# Editing a nanobody against the RCK N-terminal domain of the MG323 homolog

A surface rich in glutamate poses a chemical problem: carboxylates are costly to remove from water, so a binder that covers them must supply polar partners while also fitting the nonpolar residues nearby. The site studied here, on the RCK N-terminal domain of the uncharacterized MG323 homolog from Mycoplasma pneumoniae, has this mixed character. All structures and binding effects described are computed estimates that await experimental testing.

Target sequence: RADFCIIGLGRFGMQVAHSLKENNFTLVLIDNDQHKTNTAAQEFDHVVCCDGSNLTALAELQLEEFSAVIVGVTNIEASIMICANLRELGQKNIIARAKNEVHNRVLRTMGIREALI

Starting nanobody (VHH) sequence: EVQLVESGGGVVQPGGSLRLSCAASGSLSSLGSLYWYRQAAGIERELIATINSRGRKVYVDSVKGRFTISRDNSENTMYLQMNSLRAEDTGLYYCAARPRGQPFLPKYWGQGTLVTVSS

Folding the sequences together gives this model.
């Protein structure tokens, strides 16, 4: 059973992944960079290389079935697009890292909570 | 265990309409996403529409505006309404489903129903 999905496997995303794994949560990890997903697959059972800005690709993964989806992508445009896709699919518990205050304001307007300051 | 059976395929002229049904042997409420795929001759099976457990629908560009996916959990049936059919829509149409709460489990597949669009 999958508890959490993490999209974006940079430093922040991987720190969240390790913390949740230590607490015995089932995780799915997503990044569009094959090197990052290959590295993560050495430690985690469910890693998918996928472009989160592609709505059809996300729709196949049932991301609305997770307890929460954490968006750790640092590119602001990609972050906003991924969050919009998750909302379109009906995921109601989206937590995203904001790169700066303008990014945080956009996320708040979308009803998305900021992960860690 | 869930079995899926498609019906409603047939021969239709260009511009015509068909409605496909996908009946589930178990409860649709135990399933997460439901899918329609199609396979034309010489081409890999492709996703064309999906509806998730929250009722959200996604279509590939080639069918947007012409096809409508829907689900009726009380009838244990999913539908694909196909309007403005074109010759390129000819193919074998499959329904598929994925279990709820386990988003990467293998899909259940139907056997397929044939749609032929020809003059």
């Amino acid at each position: 059973r999958a508890d959490f999905c993490i999209i974006g496997l940079g430093r922040f995303g991987m720190q969240v992944a390790h913390s949740l794994k230590e607490n015995n949560f089932t995780l799915v990890l997503i990044d569009n960079d094959q090197h990052k997903t290959n590295t993560a697959a050495q430690e985690f059972d469910h890693v998918v290389c996928c472009d989160g800005s592609n709505l059809t690709a996300l729709a196949e993964l049932q991301l609305e079935e997770f307890s929460a989806v954490i968006v750790g992508v640092t590119n602001i445009e990609a972050s906003i697009m991924i969050c919009a896709n998750l909302r379109e699919l009906g995921q109601k518990n989206i937590i995203a890292r904001a790169k700066n205050e303008v990014h945080n304001r956009v996320l708040r307007t979308m009803g998305i909570r900021e992960a860690l300051i | 265990e869930v079995q899926l059976v498609e019906s409603g395929g047939g021969v239709v002229q260009p511009g015509g309409s068909l409605r496909l049904s996908c009946a589930a042997s178990g409860s649709l409420s135990s399933l997460g996403s439901l899918y329609w795929y199609r396979q034309a001759a010489g081409i890999e099976r492709e996703l064309i529409a999906t509806i998730n457990s929250r009722g959200r629908k996604v279509y590939v560009d080639s069918v947007k505006g012409r096809f409508t996916i829907s689900r009726d959990n009380s009838e244990n049936t999913m539908y694909l309404q196909m309007n403005s059919l074109r010759a390129e829509d000819t193919g074998l149409y499959y329904c598929a489903a994925r279990p709820r709460g386990q988003p990467f489990l293998p899909k259940y597949w139907g056997q397929g129903t044939l749609v032929t669009v020809s003059s």

Residues are numbered sequentially along each chain, without an antibody numbering scheme. On the target, helices carry E60, E64, E65 and the nonpolar L55, A59 and L89; loops carry Q62, F66 and G90; and strands carry D3, T26, V28 and H46. Each candidate was built from and compared with the best design so far, called the reference.

## 1. Positions 102 and 104

With Q to Y at position 102 and F to Y at position 104, both in CDR3, predicted affinity fell far below that of the reference. Binder Q102 had only grazed target R1 and Q62, whereas Y102 hydrogen-bonded to Q62 through its backbone. The ring at 104 moved from target V28 and V48 to H46, and binder K107 lost its salt bridge to target E60. These rearrangements may have outweighed the new bond, but neither edit could be blamed alone.

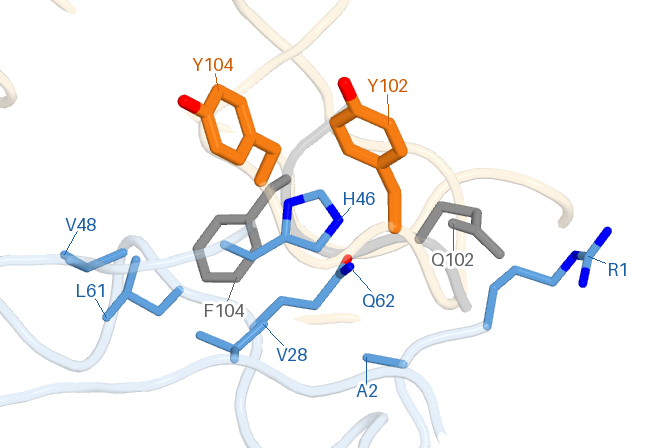
Q to Y at position 102 and F to Y at position 104 near target V28, H46 and Q62, with old side chains gray, new ones orange and target residues blue. Dashes in these pictures mark polar contacts in a single prediction; the text counts only contacts that most of the models share.

## 2. Position 33

The variant with S to K at position 33, in CDR1, was a weaker predicted binder than the reference. Lysine kept serine's contacts with target Q62 and added a salt bridge to E64 and a hydrogen bond to the A59 backbone. However, binder N52, S53 and R54 lost contacts with target E64 or E65, suggesting that the longer side chain gained its partners at the expense of CDR2.

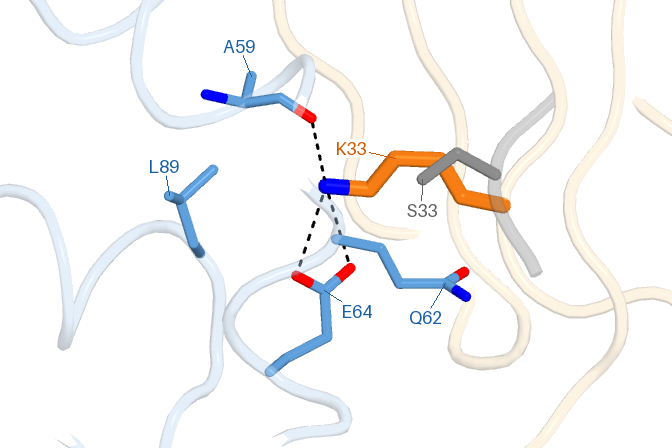
S to K at position 33, with target A59, Q62, E64 and L89.

## 3. Position 32

For G to Y at position 32, in CDR1, the computed binding outlook was strongly negative. Glycine had scarcely reached target Q62 and E65. Tyrosine rested against E65, but the binder shifted, losing hydrogen bonds from its S33 to target Q62 and from its N52 to target L89. The original arrangement probably had no room for a ring here.

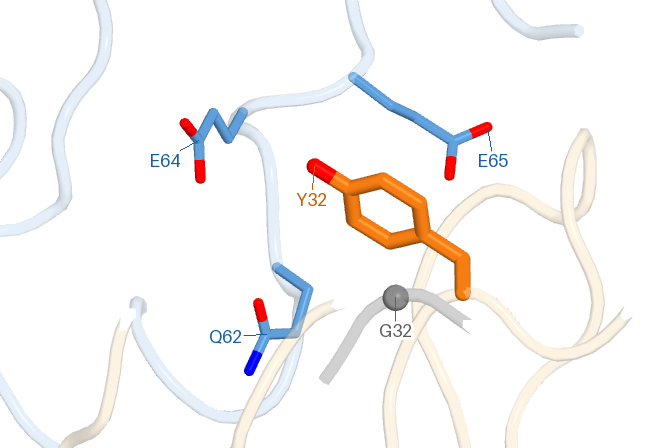
G to Y at position 32, with target Q62, E64 and E65.

## 4. Position 53

S to K at position 53, in CDR2, yielded a binder predicted to grip the target far less firmly than the reference. Serine had hydrogen-bonded to target E65. Although lysine is complementary in charge, this candidate could not be placed reliably on the target, so its contacts offered no explanation.

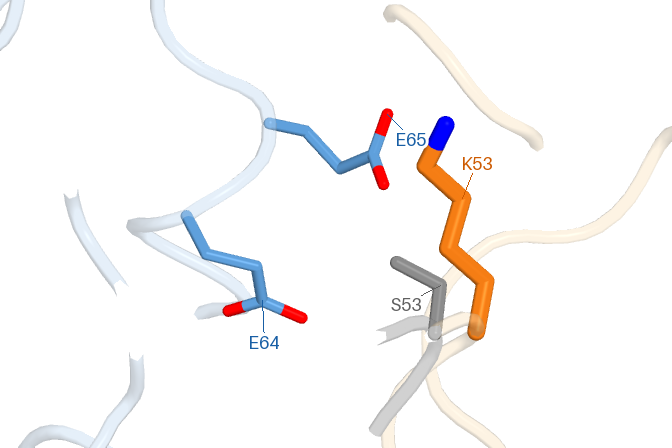
S to K at position 53, with target E64 and E65.

## 5. Position 53

S to N at position 53 was predicted to be highly detrimental to binding. Again, no dependable arrangement of the complex emerged. Asparagine is neutral and can donate hydrogen bonds, so the result suggested that the contact with target E65 depended on serine's small size or hydroxyl geometry.

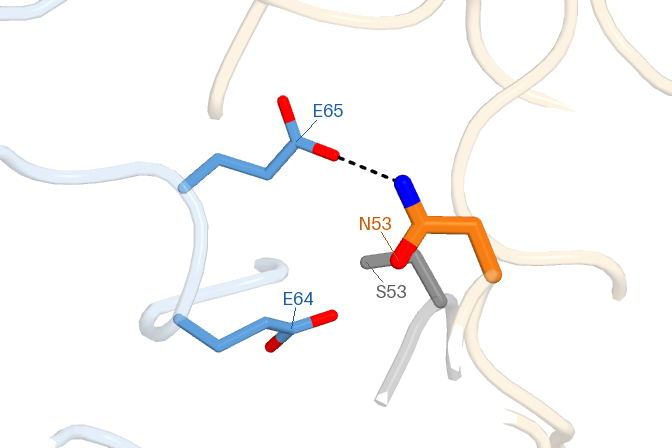
S to N at position 53, with target E64 and E65.

## 6. Positions 54 and 103

A candidate was built with R to Y at position 54, in CDR2, and P to N at position 103, in CDR3. Its predicted binding was about the same as that of the reference, which was kept. Binder Y54 lay against target E64 and G90 without arginine's hydrogen bonds to their backbones. Binder N103 kept proline's contact with target F66 and exchanged L61 for A2. New packing elsewhere may have offset the lost bonds, including the salt bridge from binder R100 to target E65.

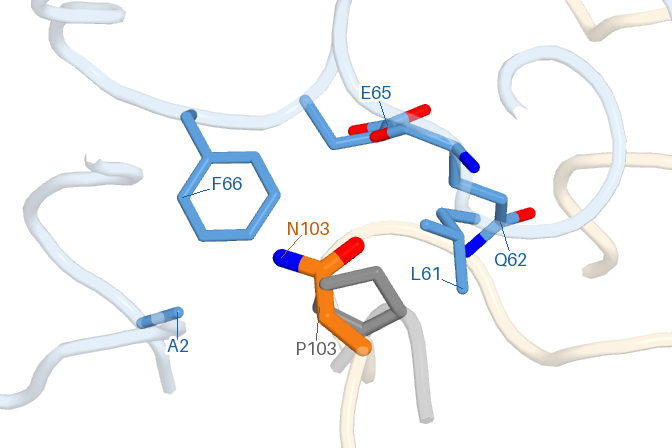
P to N at position 103, with target A2, L61 and F66.

## 7. Positions 98 and 99

With R to Q at position 98 and P to L at position 99, both in CDR3, predicted affinity was essentially retained, and the reference stood. Binder Q98 still leaned on target Q62, and L99 preserved the backbone hydrogen bond to it. Neither contact appeared to require the original side chain.

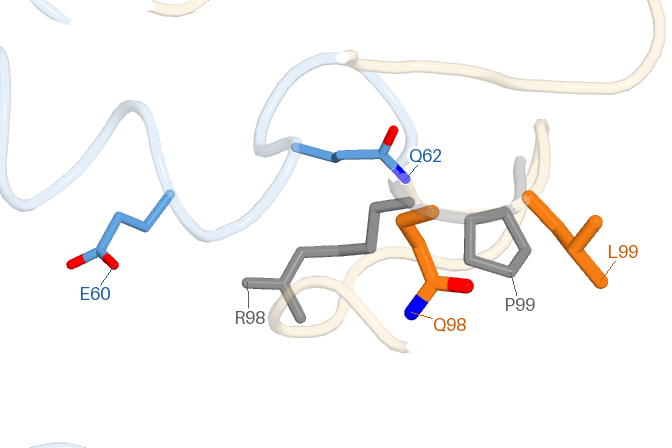
R to Q at position 98 and P to L at position 99, with target E60 and Q62.

## 8. Positions 50 and 98

The variant with T to W at position 50, in CDR2, and R to H at position 98 was a much weaker predicted binder than the reference. Threonine had hardly met target A59, whereas tryptophan contacted A59 and L89, and histidine added hydrogen bonds to target E60 and Q62. Binder N52, however, lost its hold on target E64 and L89. Crowding by tryptophan was a plausible cause, although the edits were not separated.

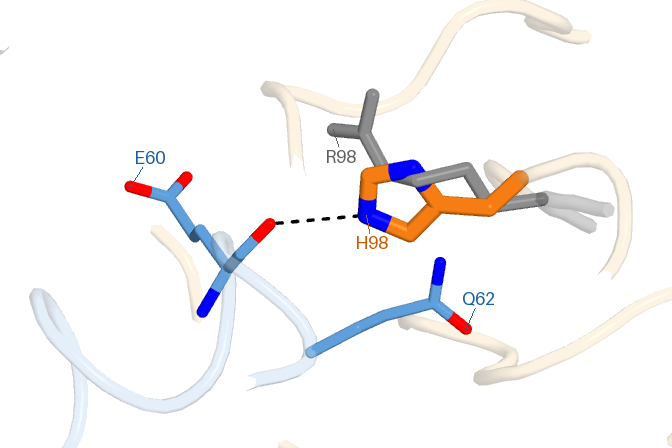
R to H at position 98, with target E60 and Q62.

## 9. Positions 32 and 53

For G to H at position 32 with S to Y at position 53, the predicted binding outlook was very poor. The modelled complex was too uncertain to show what replaced the bond from binder S53 to target E65. Both edits enlarged small residues, consistent with the limited room inferred from candidates 3 to 5.

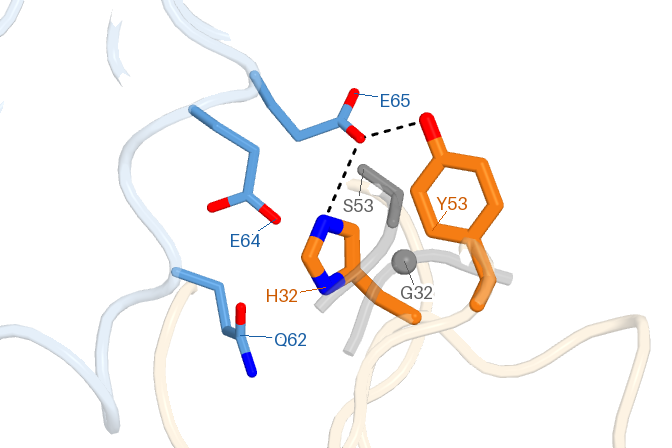
G to H at position 32 and S to Y at position 53, with target Q62, E64 and E65.

## 10. Positions 33 and 104

S to Y at position 33 with F to D at position 104 yielded a binder expected to hold the target much less firmly. Binder Y33 gained a hydrogen bond to target E65 but lost the backbone bond to Q62. Binder D104 gave up phenylalanine's packing against target V28 and V48 and only skimmed E60 and L61. The binder shifted and CDR2 lost hydrogen bonds; bulk at 33, charge at 104 or both may have been responsible.

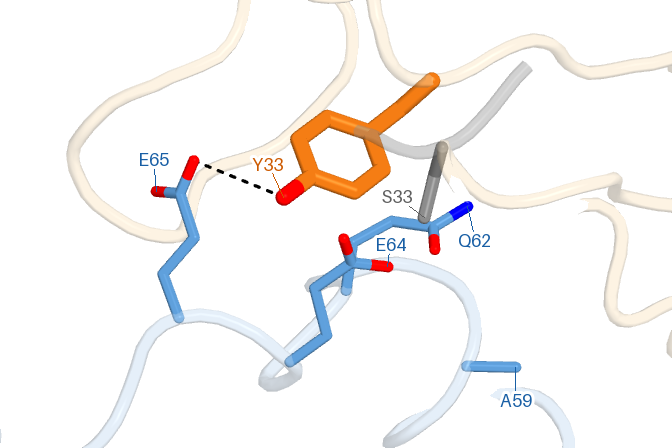
S to Y at position 33, with target A59, Q62, E64 and E65.

## 11. Position 57

K to T at position 57, in CDR2, was predicted to be slightly beneficial for binding, and this candidate replaced the starting design as the reference. Neither residue made a persistent contact with the target, so the contacts did not explain the small gain.

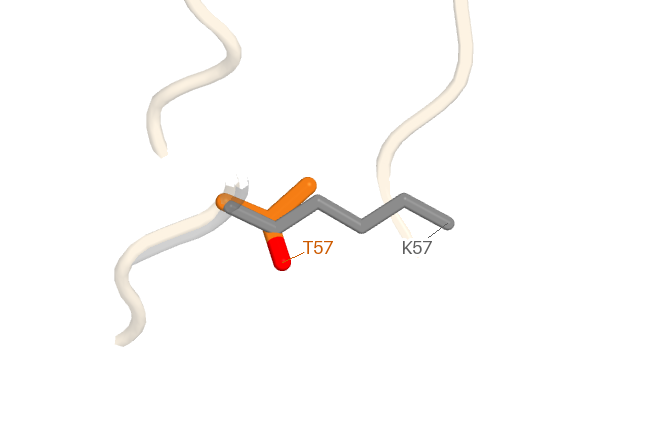
K to T at position 57, with no target residue near enough to be drawn.

## 12. Positions 54 and 104

R to S at position 54 and F to N at position 104 were introduced together. The candidate was predicted to bind neither appreciably more nor less strongly than the reference and was not adopted. Serine gave up arginine's contacts with target E64 and G90. Binder F104 lay against target H46 in this reference, and asparagine kept that contact while adding a hydrogen bond, possibly in compensation.

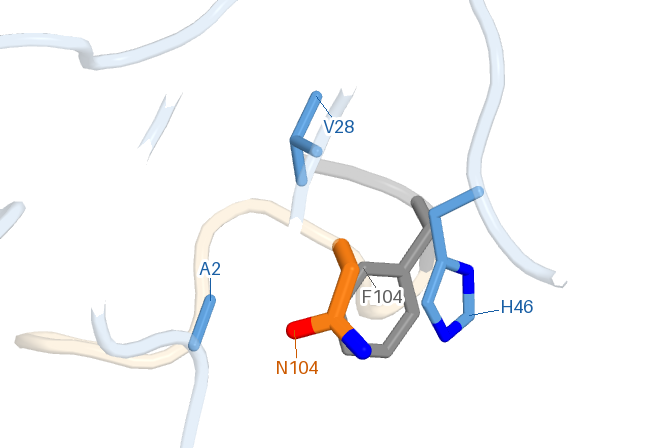
F to N at position 104, with target A2, V28 and H46.

## 13. Position 54

With R to D at position 54, predicted affinity dropped sharply from that of the reference. Aspartate lost arginine's contacts with target E64 and G90, and binder S53 lost its bond to target E65. Serine at 54 had also lacked steady contacts, yet candidate 12 had held level, so repulsion between aspartate and the nearby target glutamates was the likelier cause.

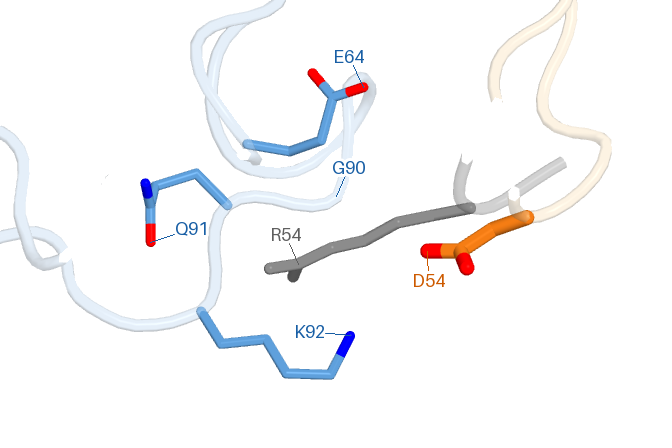
R to D at position 54, with target E64, G90 and K92.

## 14. Position 33

The variant with S to N at position 33 was computed to be a weaker binder than the reference. Asparagine preserved serine's contacts with target Q62 and added a hydrogen bond to the A59 backbone. The contacts did not account for the decline, although lysine and tyrosine had also pointed to a preference for a small residue.

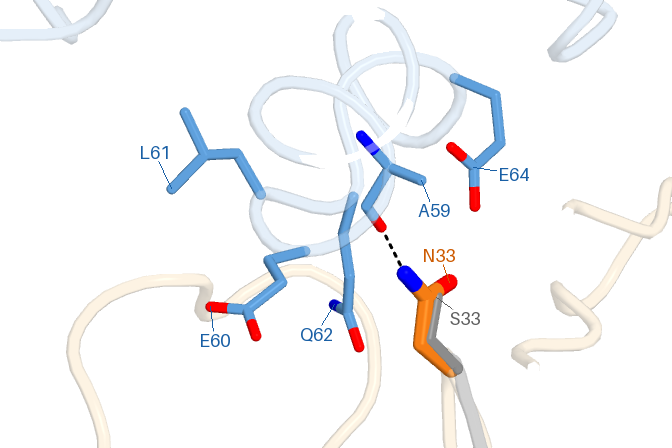
S to N at position 33, with target A59, Q62 and E64.

## 15. Positions 54 and 104

For R to L at position 54 with F to Y at position 104, the predicted binding outlook was positive, and the candidate became the reference. Leucine sat against target E64 and G90 without arginine's hydrogen bonds, while tyrosine kept the contact with target H46. Removing a positive charge near target K92 while preserving packing may have helped, but neither edit was isolated. Binder Y104 had also appeared in candidate 1, so its value could not be judged apart from the accompanying edits.

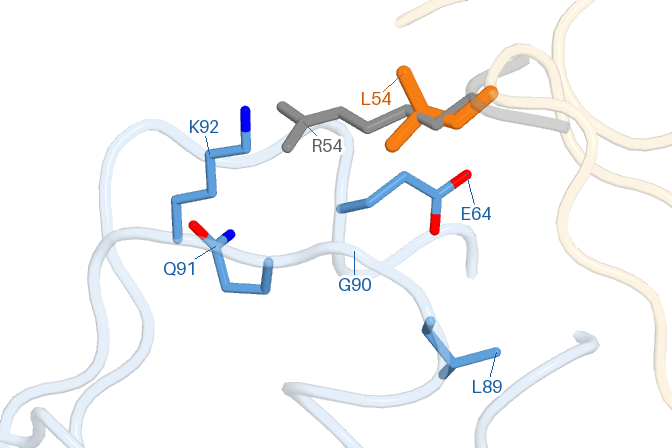
R to L at position 54, with target E64, G90 and K92.

## 16. Positions 99 and 101

P to D at position 99 with G to D at position 101, both in CDR3, yielded a binder predicted to grip the target more firmly, and both edits were carried forward. Binder D99 kept the backbone bond to target Q62, while D101 lost glycine's backbone bond to target A2 and only brushed D3. Binder R100 gained packing against target E65, and binder S33 and P103 gained hydrogen bonds to target E64 and Q62, respectively. Neither carboxylate had a clear partner, so the benefit may have come through loop conformation.

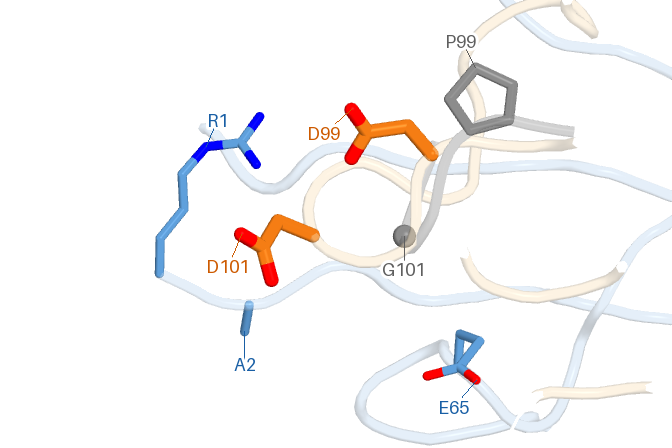
P to D at position 99 and G to D at position 101, with target R1, A2 and E65.

## 17. Positions 35 and 56

Y to H at position 35, in CDR1, with R to I at position 56, in CDR2, was predicted to be roughly neutral for binding, leaving the reference unchanged. Histidine stayed against target E60 but lacked tyrosine's hydrogen bond to its backbone. Isoleucine traded arginine's bond to the target E88 backbone for packing against L89. Contacts gained here and by binder S33 and T50 may have balanced the losses.

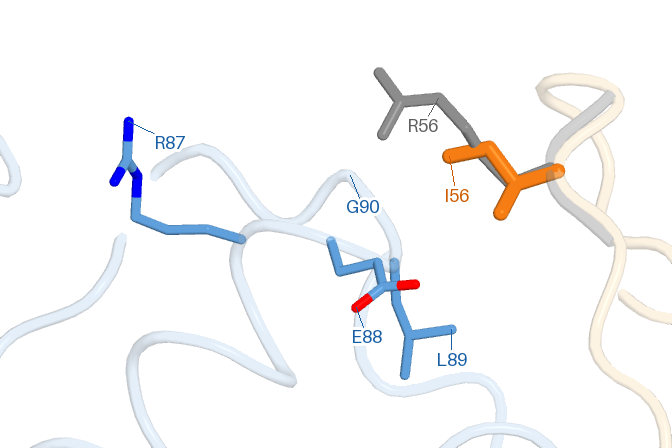
R to I at position 56, with target R87, E88, L89 and G90.

## The resulting design and the target's preferences

Candidate 16 was the best design overall, with predicted binding far better than at the start. It carried R to L at position 54, K to T at position 57, P to D at position 99, G to D at position 101 and F to Y at position 104, and its interface was modelled with confidence.

Final sequence: EVQLVESGGGVVQPGGSLRLSCAASGSLSSLGSLYWYRQAAGIERELIATINSLGRTVYVDSVKGRFTISRDNSENTMYLQMNSLRAEDTGLYYCAARDRDQPYLPKYWGQGTLVTVSS

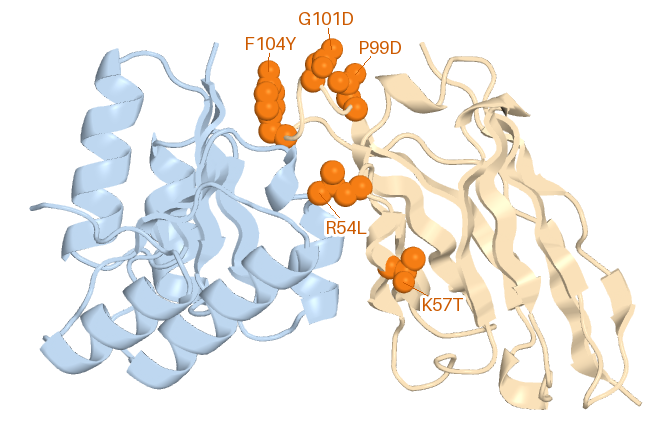
The whole final complex, with the target pale blue, the binder pale orange and side chains that differ from the start shown as orange spheres.

The predictions favored a binder that preserved its polar network with the target's acidic stretch. Binder Y35, Y37, R98 and K107 engaged target E60; binder S33 and N52 bonded to target E64; and binder S53 and R100 paired with target E65. The binder backbone at 33, 99 and 103 held target Q62, while the nonpolar binder V58 covered target L55, T56 and A59.

Around that core, the favored combination placed leucine at 54 against target G90 and tyrosine at 104 against target D3, T26 and H46, together with aspartates at 99 and 101 and, marginally, threonine at 57. The predictions favored keeping glycine at 32 and serine at 33 and 53, and avoiding aspartate at 54. Tryptophan at 50 and aspartate at 104 were also suspect, though each was tested only alongside another edit. Adding lysine near the glutamates did not improve predicted binding, and new contacts often failed to compensate for disturbing those that CDR2 already made.